User: How can a binder cover a sheet of greasy side chains bordered by charged and polar loops? The target is a cupin domain-containing protein from Alphaproteobacteria.

Target: MCNTTPPAPDVAAIGTKMLENNRIRVTEWRFKKKGDSTGWHKHEYDYVVVPLFTGILEIETPDKGRISWPVENGIPYTREANTEHDVINGNDFECAFIEVELLEPPQKK

Starting minibinder: MSSSLSEKDRRIIRQFPLLNVELLRMMENGESKEKMKSVLEFAKEFRASNTPSDPEAAFVMEVFDLLMEAFEEKIENS

Predicted complex (target, then binder):
């Protein structure tokens, strides 16, 4: 079951699959303007994010409401499988990040 | 998240993923196999010369090791 069903056009972040094999899947998420979002989704796999900008992602979460997540260009961060959220461009400029999913069952949560 | 990492580990986990992002951009832009192989060889040498000490940094590097291997496979098959 896939939680990544593409949202309707007015949920406007653009996911582009760049590379995939048995071990990893690489997606660029691009947000043309402030307020563009991925739509609510749940991740099946552990993953790493590489921001291609310095700025703010606004994150809607199931139990903490909307939070501001500051990022710095090129500094990666990790997320665990079962993360469920909506990721929103908090900046007044176009931004993007690279998402690399590890396509294996989570070993330790 | 990675705020407790040593300065060395922080530099490594920034530089190695960015080399891989450069390769992603080169493939998107249709750069030659020769140029991509040159960057790939540099990335391999960088990785071989830089071993993280912290487990979180090691995890990031290992994920990008897999991406680097995928680049090598894709360049070889194209």
């Amino acid at each position: 079951m896939c939680n990544t069903t593409p949202p309707a056009p007015d949920v406007a972040a653009i996911g582009t699959k760049m590379l995939e094999n048995n071990r990893i899947r690489v997606t660029e998420w691009r947000f043309k303007k402030k307020g563009d979002s991925t739509g609510w989704h749940k991740h099946e796999y552990d993953y790493v994010v590489v921001p291609l900008f310095t700025g703010i992602l606004e994150i809607e979460t199931p139990d903490k409401g909307r939070i501001s997540w500051p990022v710095e260009n090129g500094i990666p961060y990790t997320r665990e499988a079962n993360t469920e959220h909506d990721v929103i461009n908090g900046n007044d400029f176009e931004c993007a990040f690279i998402e690399v999913e590890l396509l294996e069952p989570p070993q330790k949560k | 998240m990675s705020s407790s990492l040593s300065e060395k580990d922080r530099r490594i986990i920034r530089q190695f993923p960015l080399l891989n992002v450069e390769l992603l951009r080169m493939m998107e832009n249709g750069e030659s196999k020769e140029k991509m192989k040159s960057v790939l060889e540099f990335a391999k040498e960088f990785r071989a010369s830089n071993t993280p000490s912290d487990p979180e940094a090691a995890f990031v590097m290992e994920v990008f090791d897999l991406l680097m291997e995928a680049f090598e496979e894709k360049i070889e098959n194209s």

Expert: The binder lays helices 1 and 3 across that sheet, which includes target L19, V26, V48 and V100. Every structure and binding outcome here comes from computation, not experiment. Each step edits the best design so far and is compared with it.

User: Does L24I+V63A strengthen or weaken the complex?

Expert: Weakens it, in the prediction. Binder position 24 loses target V26, while the shorter alanine trades target V48 and V100 for L102. Either edit may loosen the nonpolar packing.

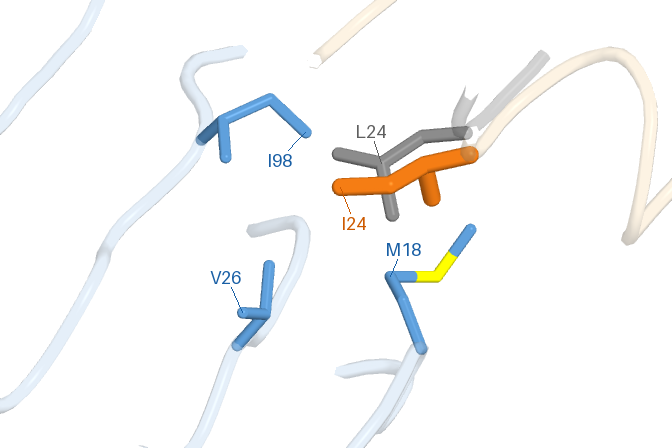
L24I near target M18, V26 and I98, with the old side chain gray, the new orange and the target's residues blue. Throughout, dashed lines are the polar contacts of just the one model drawn; some don't hold up in repeat predictions, and the text doesn't count them.

User: Which direction does binding move with L24Q+L66N?

Expert: Sharply downward, as modelled. Glutamine loses target V26, and asparagine only grazes target R23 and I24, where leucine rested. Polar amides probably make poor substitutes on these surfaces.

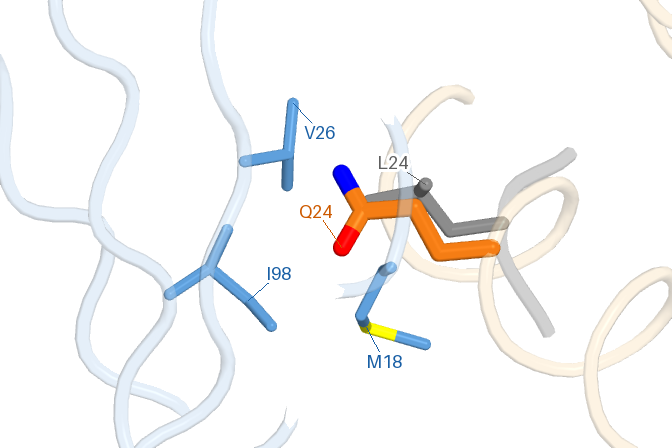
L24Q near target M18, V26 and I98.

User: Up, down, or flat after E28R+L67F?

Expert: Predicted binding goes up, so both edits carry forward. Arginine lies against target M18, which glutamate hardly reached, and forms a salt bridge with target E28. Phenylalanine keeps target L19 and V26 and exchanges I24 for V100. Charge pairing, fuller packing or both could be responsible.

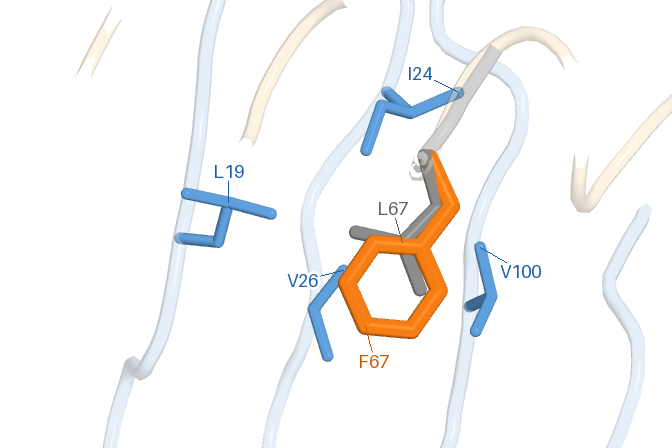
L67F among target L19, I24, V26 and V100.

User: Does R14S+L18M strengthen or weaken the complex?

Expert: Neither, by prediction, so it is not kept. Serine gives up arginine's salt bridge to target E72 and shifts its backbone hydrogen bond from target N73 to G74. Methionine adds target L52, possibly compensating.

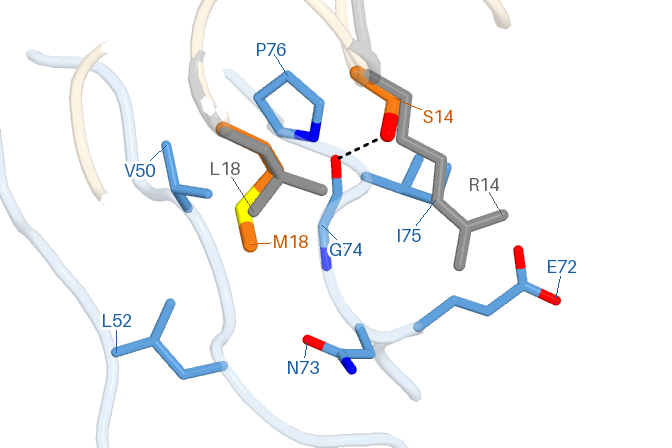
R14S+L18M beside target L52, E72, N73 and G74.

User: Which way does binding move with I13K+F67L?

Expert: Downward, in the model. Lysine preserves isoleucine's contact with target P76, while leucine swaps target V100 back for I24. This suggests the ring fits better, though the new charge may also cost something.

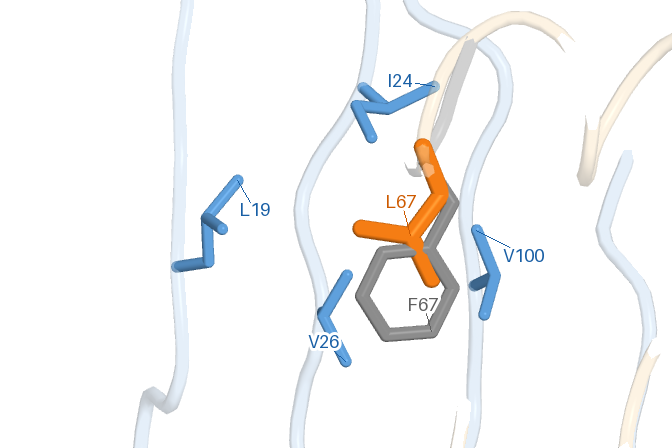
F67L among target L19, I24, V26 and V100.

User: Is binding up, down, or flat after R14Y+K74L?

Expert: Flat, as computed. Tyrosine loses arginine's polar links but still lies against target G74 and I75, and leucine touches target L19 as lysine did. The bridge to target E72 looks dispensable.

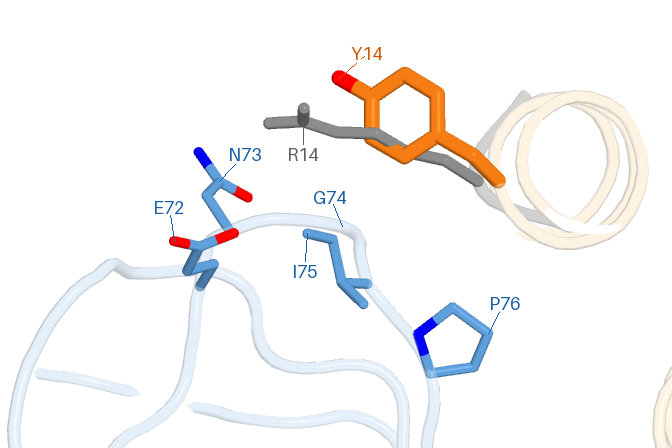
R14Y beside target E72, N73, G74 and I75.

User: Does A70E+E73K strengthen or weaken the complex?

Expert: It is predicted to weaken it. The hydrogen bond to target N21 passes from binder position 73 to 70, which loses target I24. Glutamate may be too large or polar for alanine's niche.

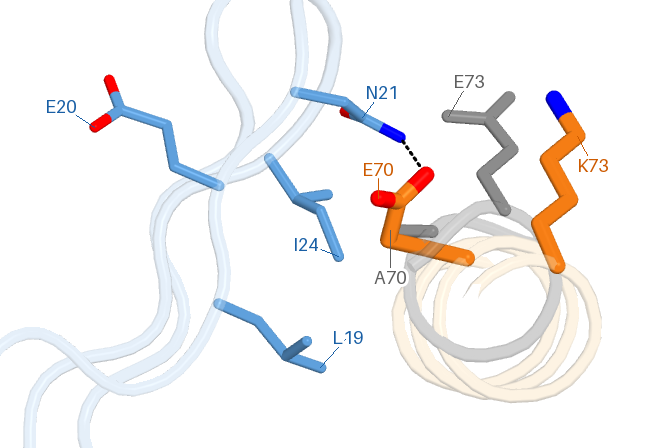
A70E+E73K near target L19, N21 and I24.

User: Where does binding go with F67Y+K74R?

Expert: Downward, by prediction. Tyrosine keeps the ring's partners, and arginine adds a hydrogen bond to target M18's backbone, so these contacts do not explain the drop. Placing a hydroxyl among nonpolar side chains may be costly.

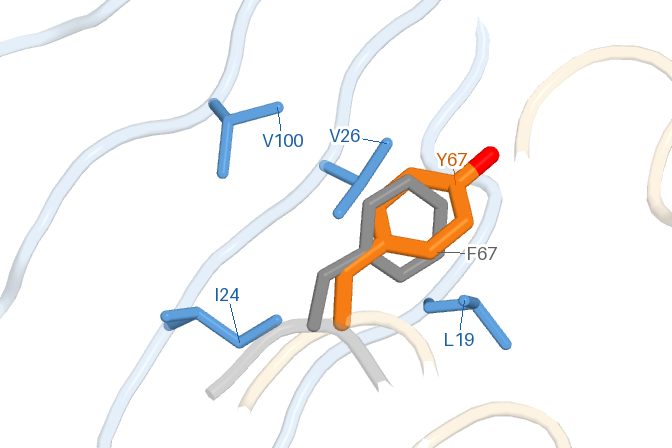
F67Y among target L19, V26 and V100.

User: Up, down, or flat after V21I+E62R?

Expert: Modelled binding goes up, and both edits join the best design so far. Isoleucine, one carbon larger, keeps target I98 and adds V50 and L52. Where glutamate had no stable partner, arginine pairs with target E104, despite the positive target R23 nearby. Either edit could supply the gain.

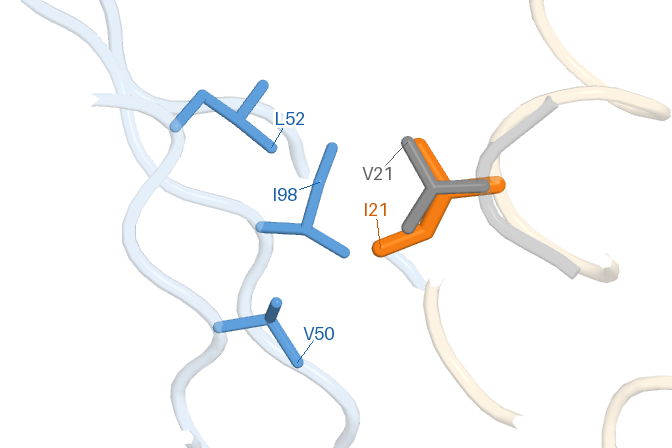
V21I beside target V50, L52 and I98.

User: Does L24F+F59Q strengthen or weaken the complex?

Expert: Weakens it greatly, in the prediction. Binder position 24 keeps target M18 and L19, but glutamine at 59 loses target V48 and L102, retaining only T78. Uncovering that greasy patch is a plausible cause, though the bulkier F24 may contribute.

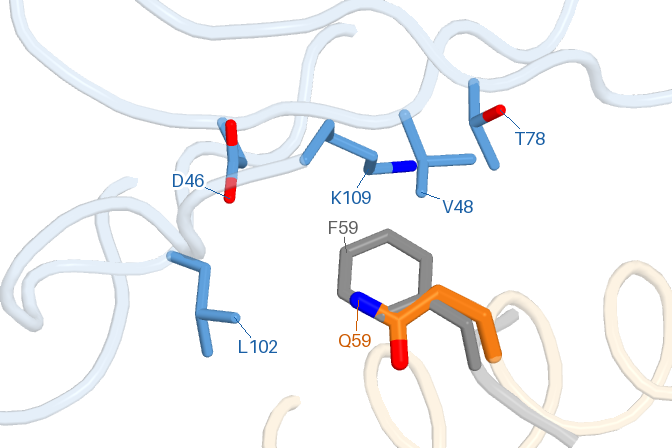
F59Q near target V48, T78 and L102.

User: Which direction does binding move with R25E+V60I?

Expert: Nowhere; the prediction stays flat. Isoleucine extends from target P76 to V48 and T78, while the new glutamate sits near the like-charged target E28. Packing and repulsion may cancel.

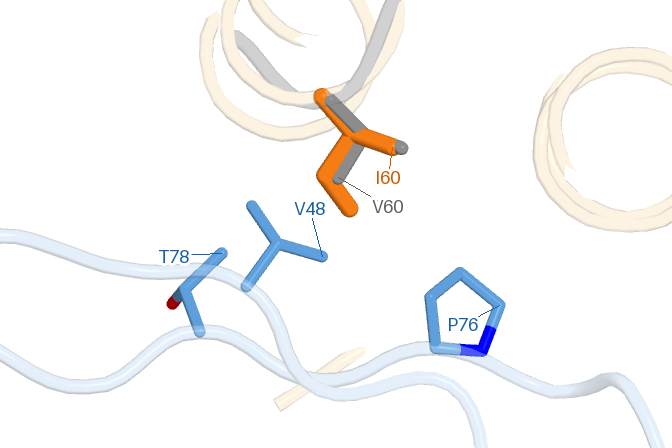
V60I beside target V48, P76 and T78.

User: Up, down, or flat after S2P+R10Q?

Expert: Flat, as modelled. Proline in the binder's opening loop picks up target I75, apparently to little effect, and binder position 10 has no lasting contact either way.

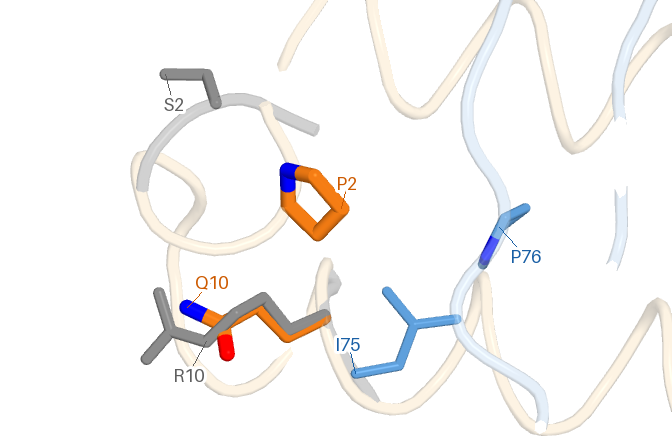
S2P+R10Q near target I75 and P76, with the old binder overlaid on the new pose.

User: Does L24A+E69F strengthen or weaken the complex?

Expert: It is expected to weaken it. Alanine loses target L19 and scarcely reaches M18, while binder position 69 remains without a stable partner. The likeliest cost is the gap leucine leaves.

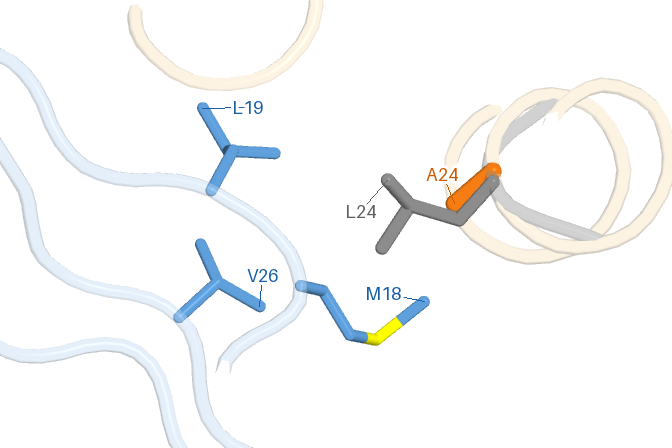
L24A near target M18, L19 and V26.

User: Which way does binding move with R14S+P17A?

Expert: Predicted binding holds level. Serine again replaces arginine's contacts with a hydrogen bond to target G74's backbone. Alanine, like proline, only brushes the target, so neither position seems decisive.

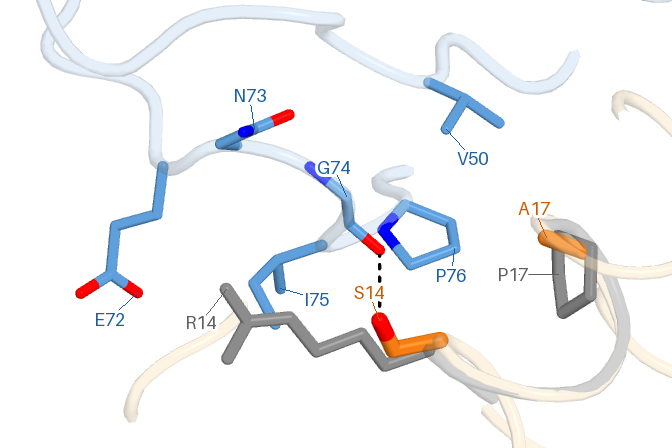
R14S+P17A beside target V50, E72, G74 and P76.

User: Is binding up, down, or flat after V60Y+A70L?

Expert: Down, as computed. Both larger residues touch more of the target, and tyrosine hydrogen-bonds to target T78's backbone. However, binder R62 loses target E104, and binder F67 loses target V100. The added bulk may shift helix 3.

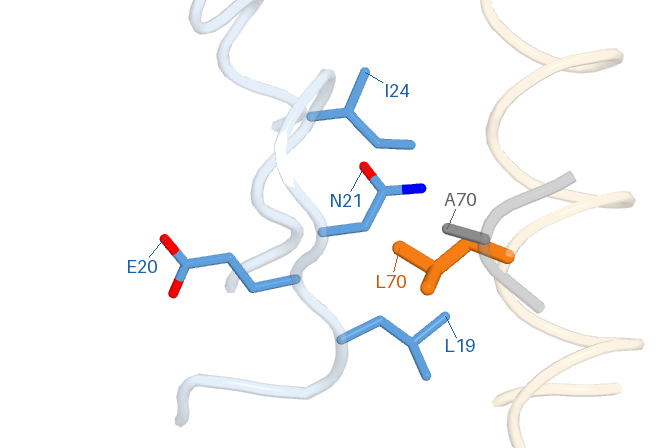
A70L among target L19, E20, N21 and I24.

User: Does L24R+K74T strengthen or weaken the complex?

Expert: Weakens it severely, in the model. Threonine keeps target L19. Arginine leaves that residue and pairs with target E28, while binder I21 loses target V50 and I98. A salt bridge apparently cannot repay the disrupted packing.

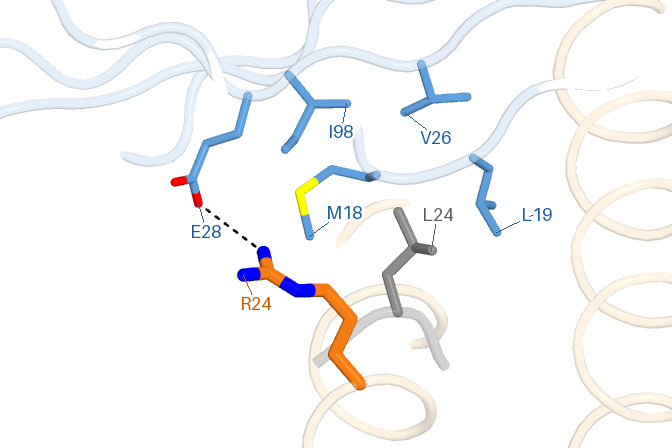
L24R near target M18, L19, E28 and I98.

User: Where does binding go with L18A+R28K?

Expert: Nowhere, by prediction. Alanine lets go of target G74, which suggests that contact is minor. Lysine preserves arginine's charge and its contact with target M18.

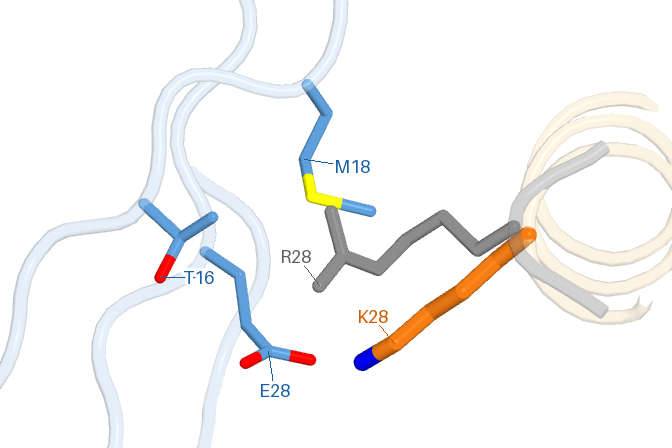
R28K beside target T16, M18 and E28.

User: Up, down, or flat after I21L+F71L?

Expert: Flat, in the model. Binder L21 holds target V50 and I98 but loses L52, while binder L71 settles against target L19, which phenylalanine only skimmed. These modest nonpolar changes may balance.

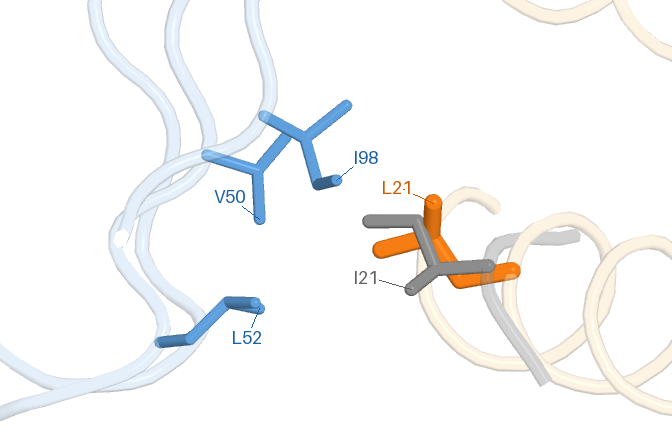
I21L beside target V50, L52 and I98.

User: Does L66M+A70S strengthen or weaken the complex?

Expert: The prediction is a much weaker complex. Methionine keeps target R23 and I24 and adds L102. Serine hydrogen-bonds to target N21 but gives up alanine's packing against target L19, N21 and I24. That loss may dominate, although methionine's flexibility could also matter.

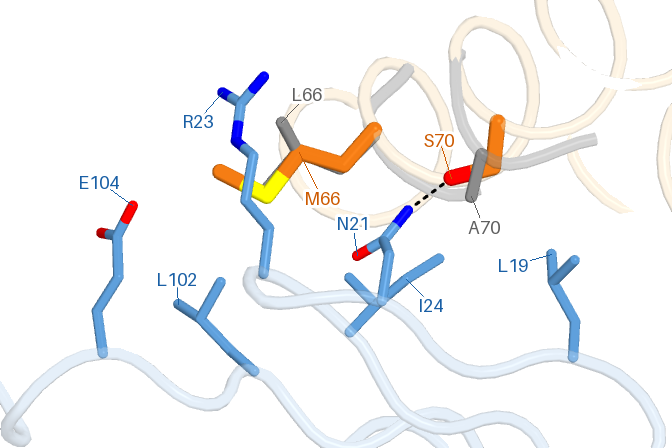
L66M+A70S among target L19, N21, R23, I24 and L102.

User: Which design is best overall?

Expert: The one carrying V21I+E28R+E62R+L67F, which has a confidently modelled interface and is predicted to bind better than the start.

Final design: MSSSLSEKDRRIIRQFPLLNIELLRMMRNGESKEKMKSVLEFAKEFRASNTPSDPEAAFVMRVFDLFMEAFEEKIENS

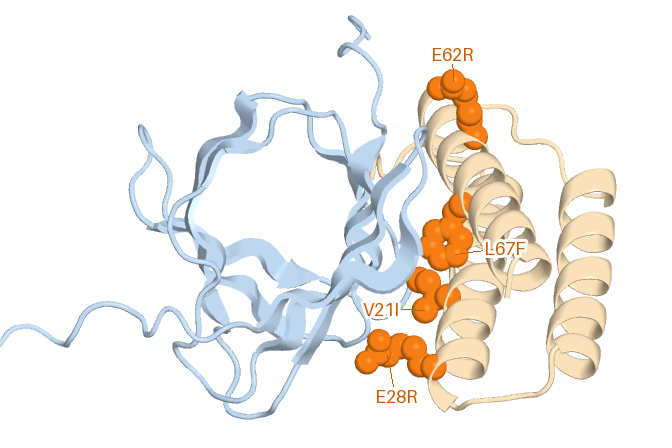
The final complex, with the target pale blue, the binder pale orange and side chains that differ from the start as orange spheres.

User: What does this target want from a binder?

Expert: The predictions favor closely fitted nonpolar side chains across the sheet, though paired edits leave each residue's share uncertain. On binder helix 1, that means isoleucine or leucine at 21 against target V50 and I98, and leucine at 24 against target M18 and L19. On helix 3, it means phenylalanine at 59 and 67, valine at 63, leucine at 66 and a small alanine at 70. Binder F64 also covers the sheet but is untested.

At the rim, they favor positive residues at binder 28 and 62, near target E28 and E104, while binder 14 and 18 tolerate change. They argue against polar groups in the core, shrinking its side chains, or enlarging binder 60 and 70 together, even when a new hydrogen bond or salt bridge appears.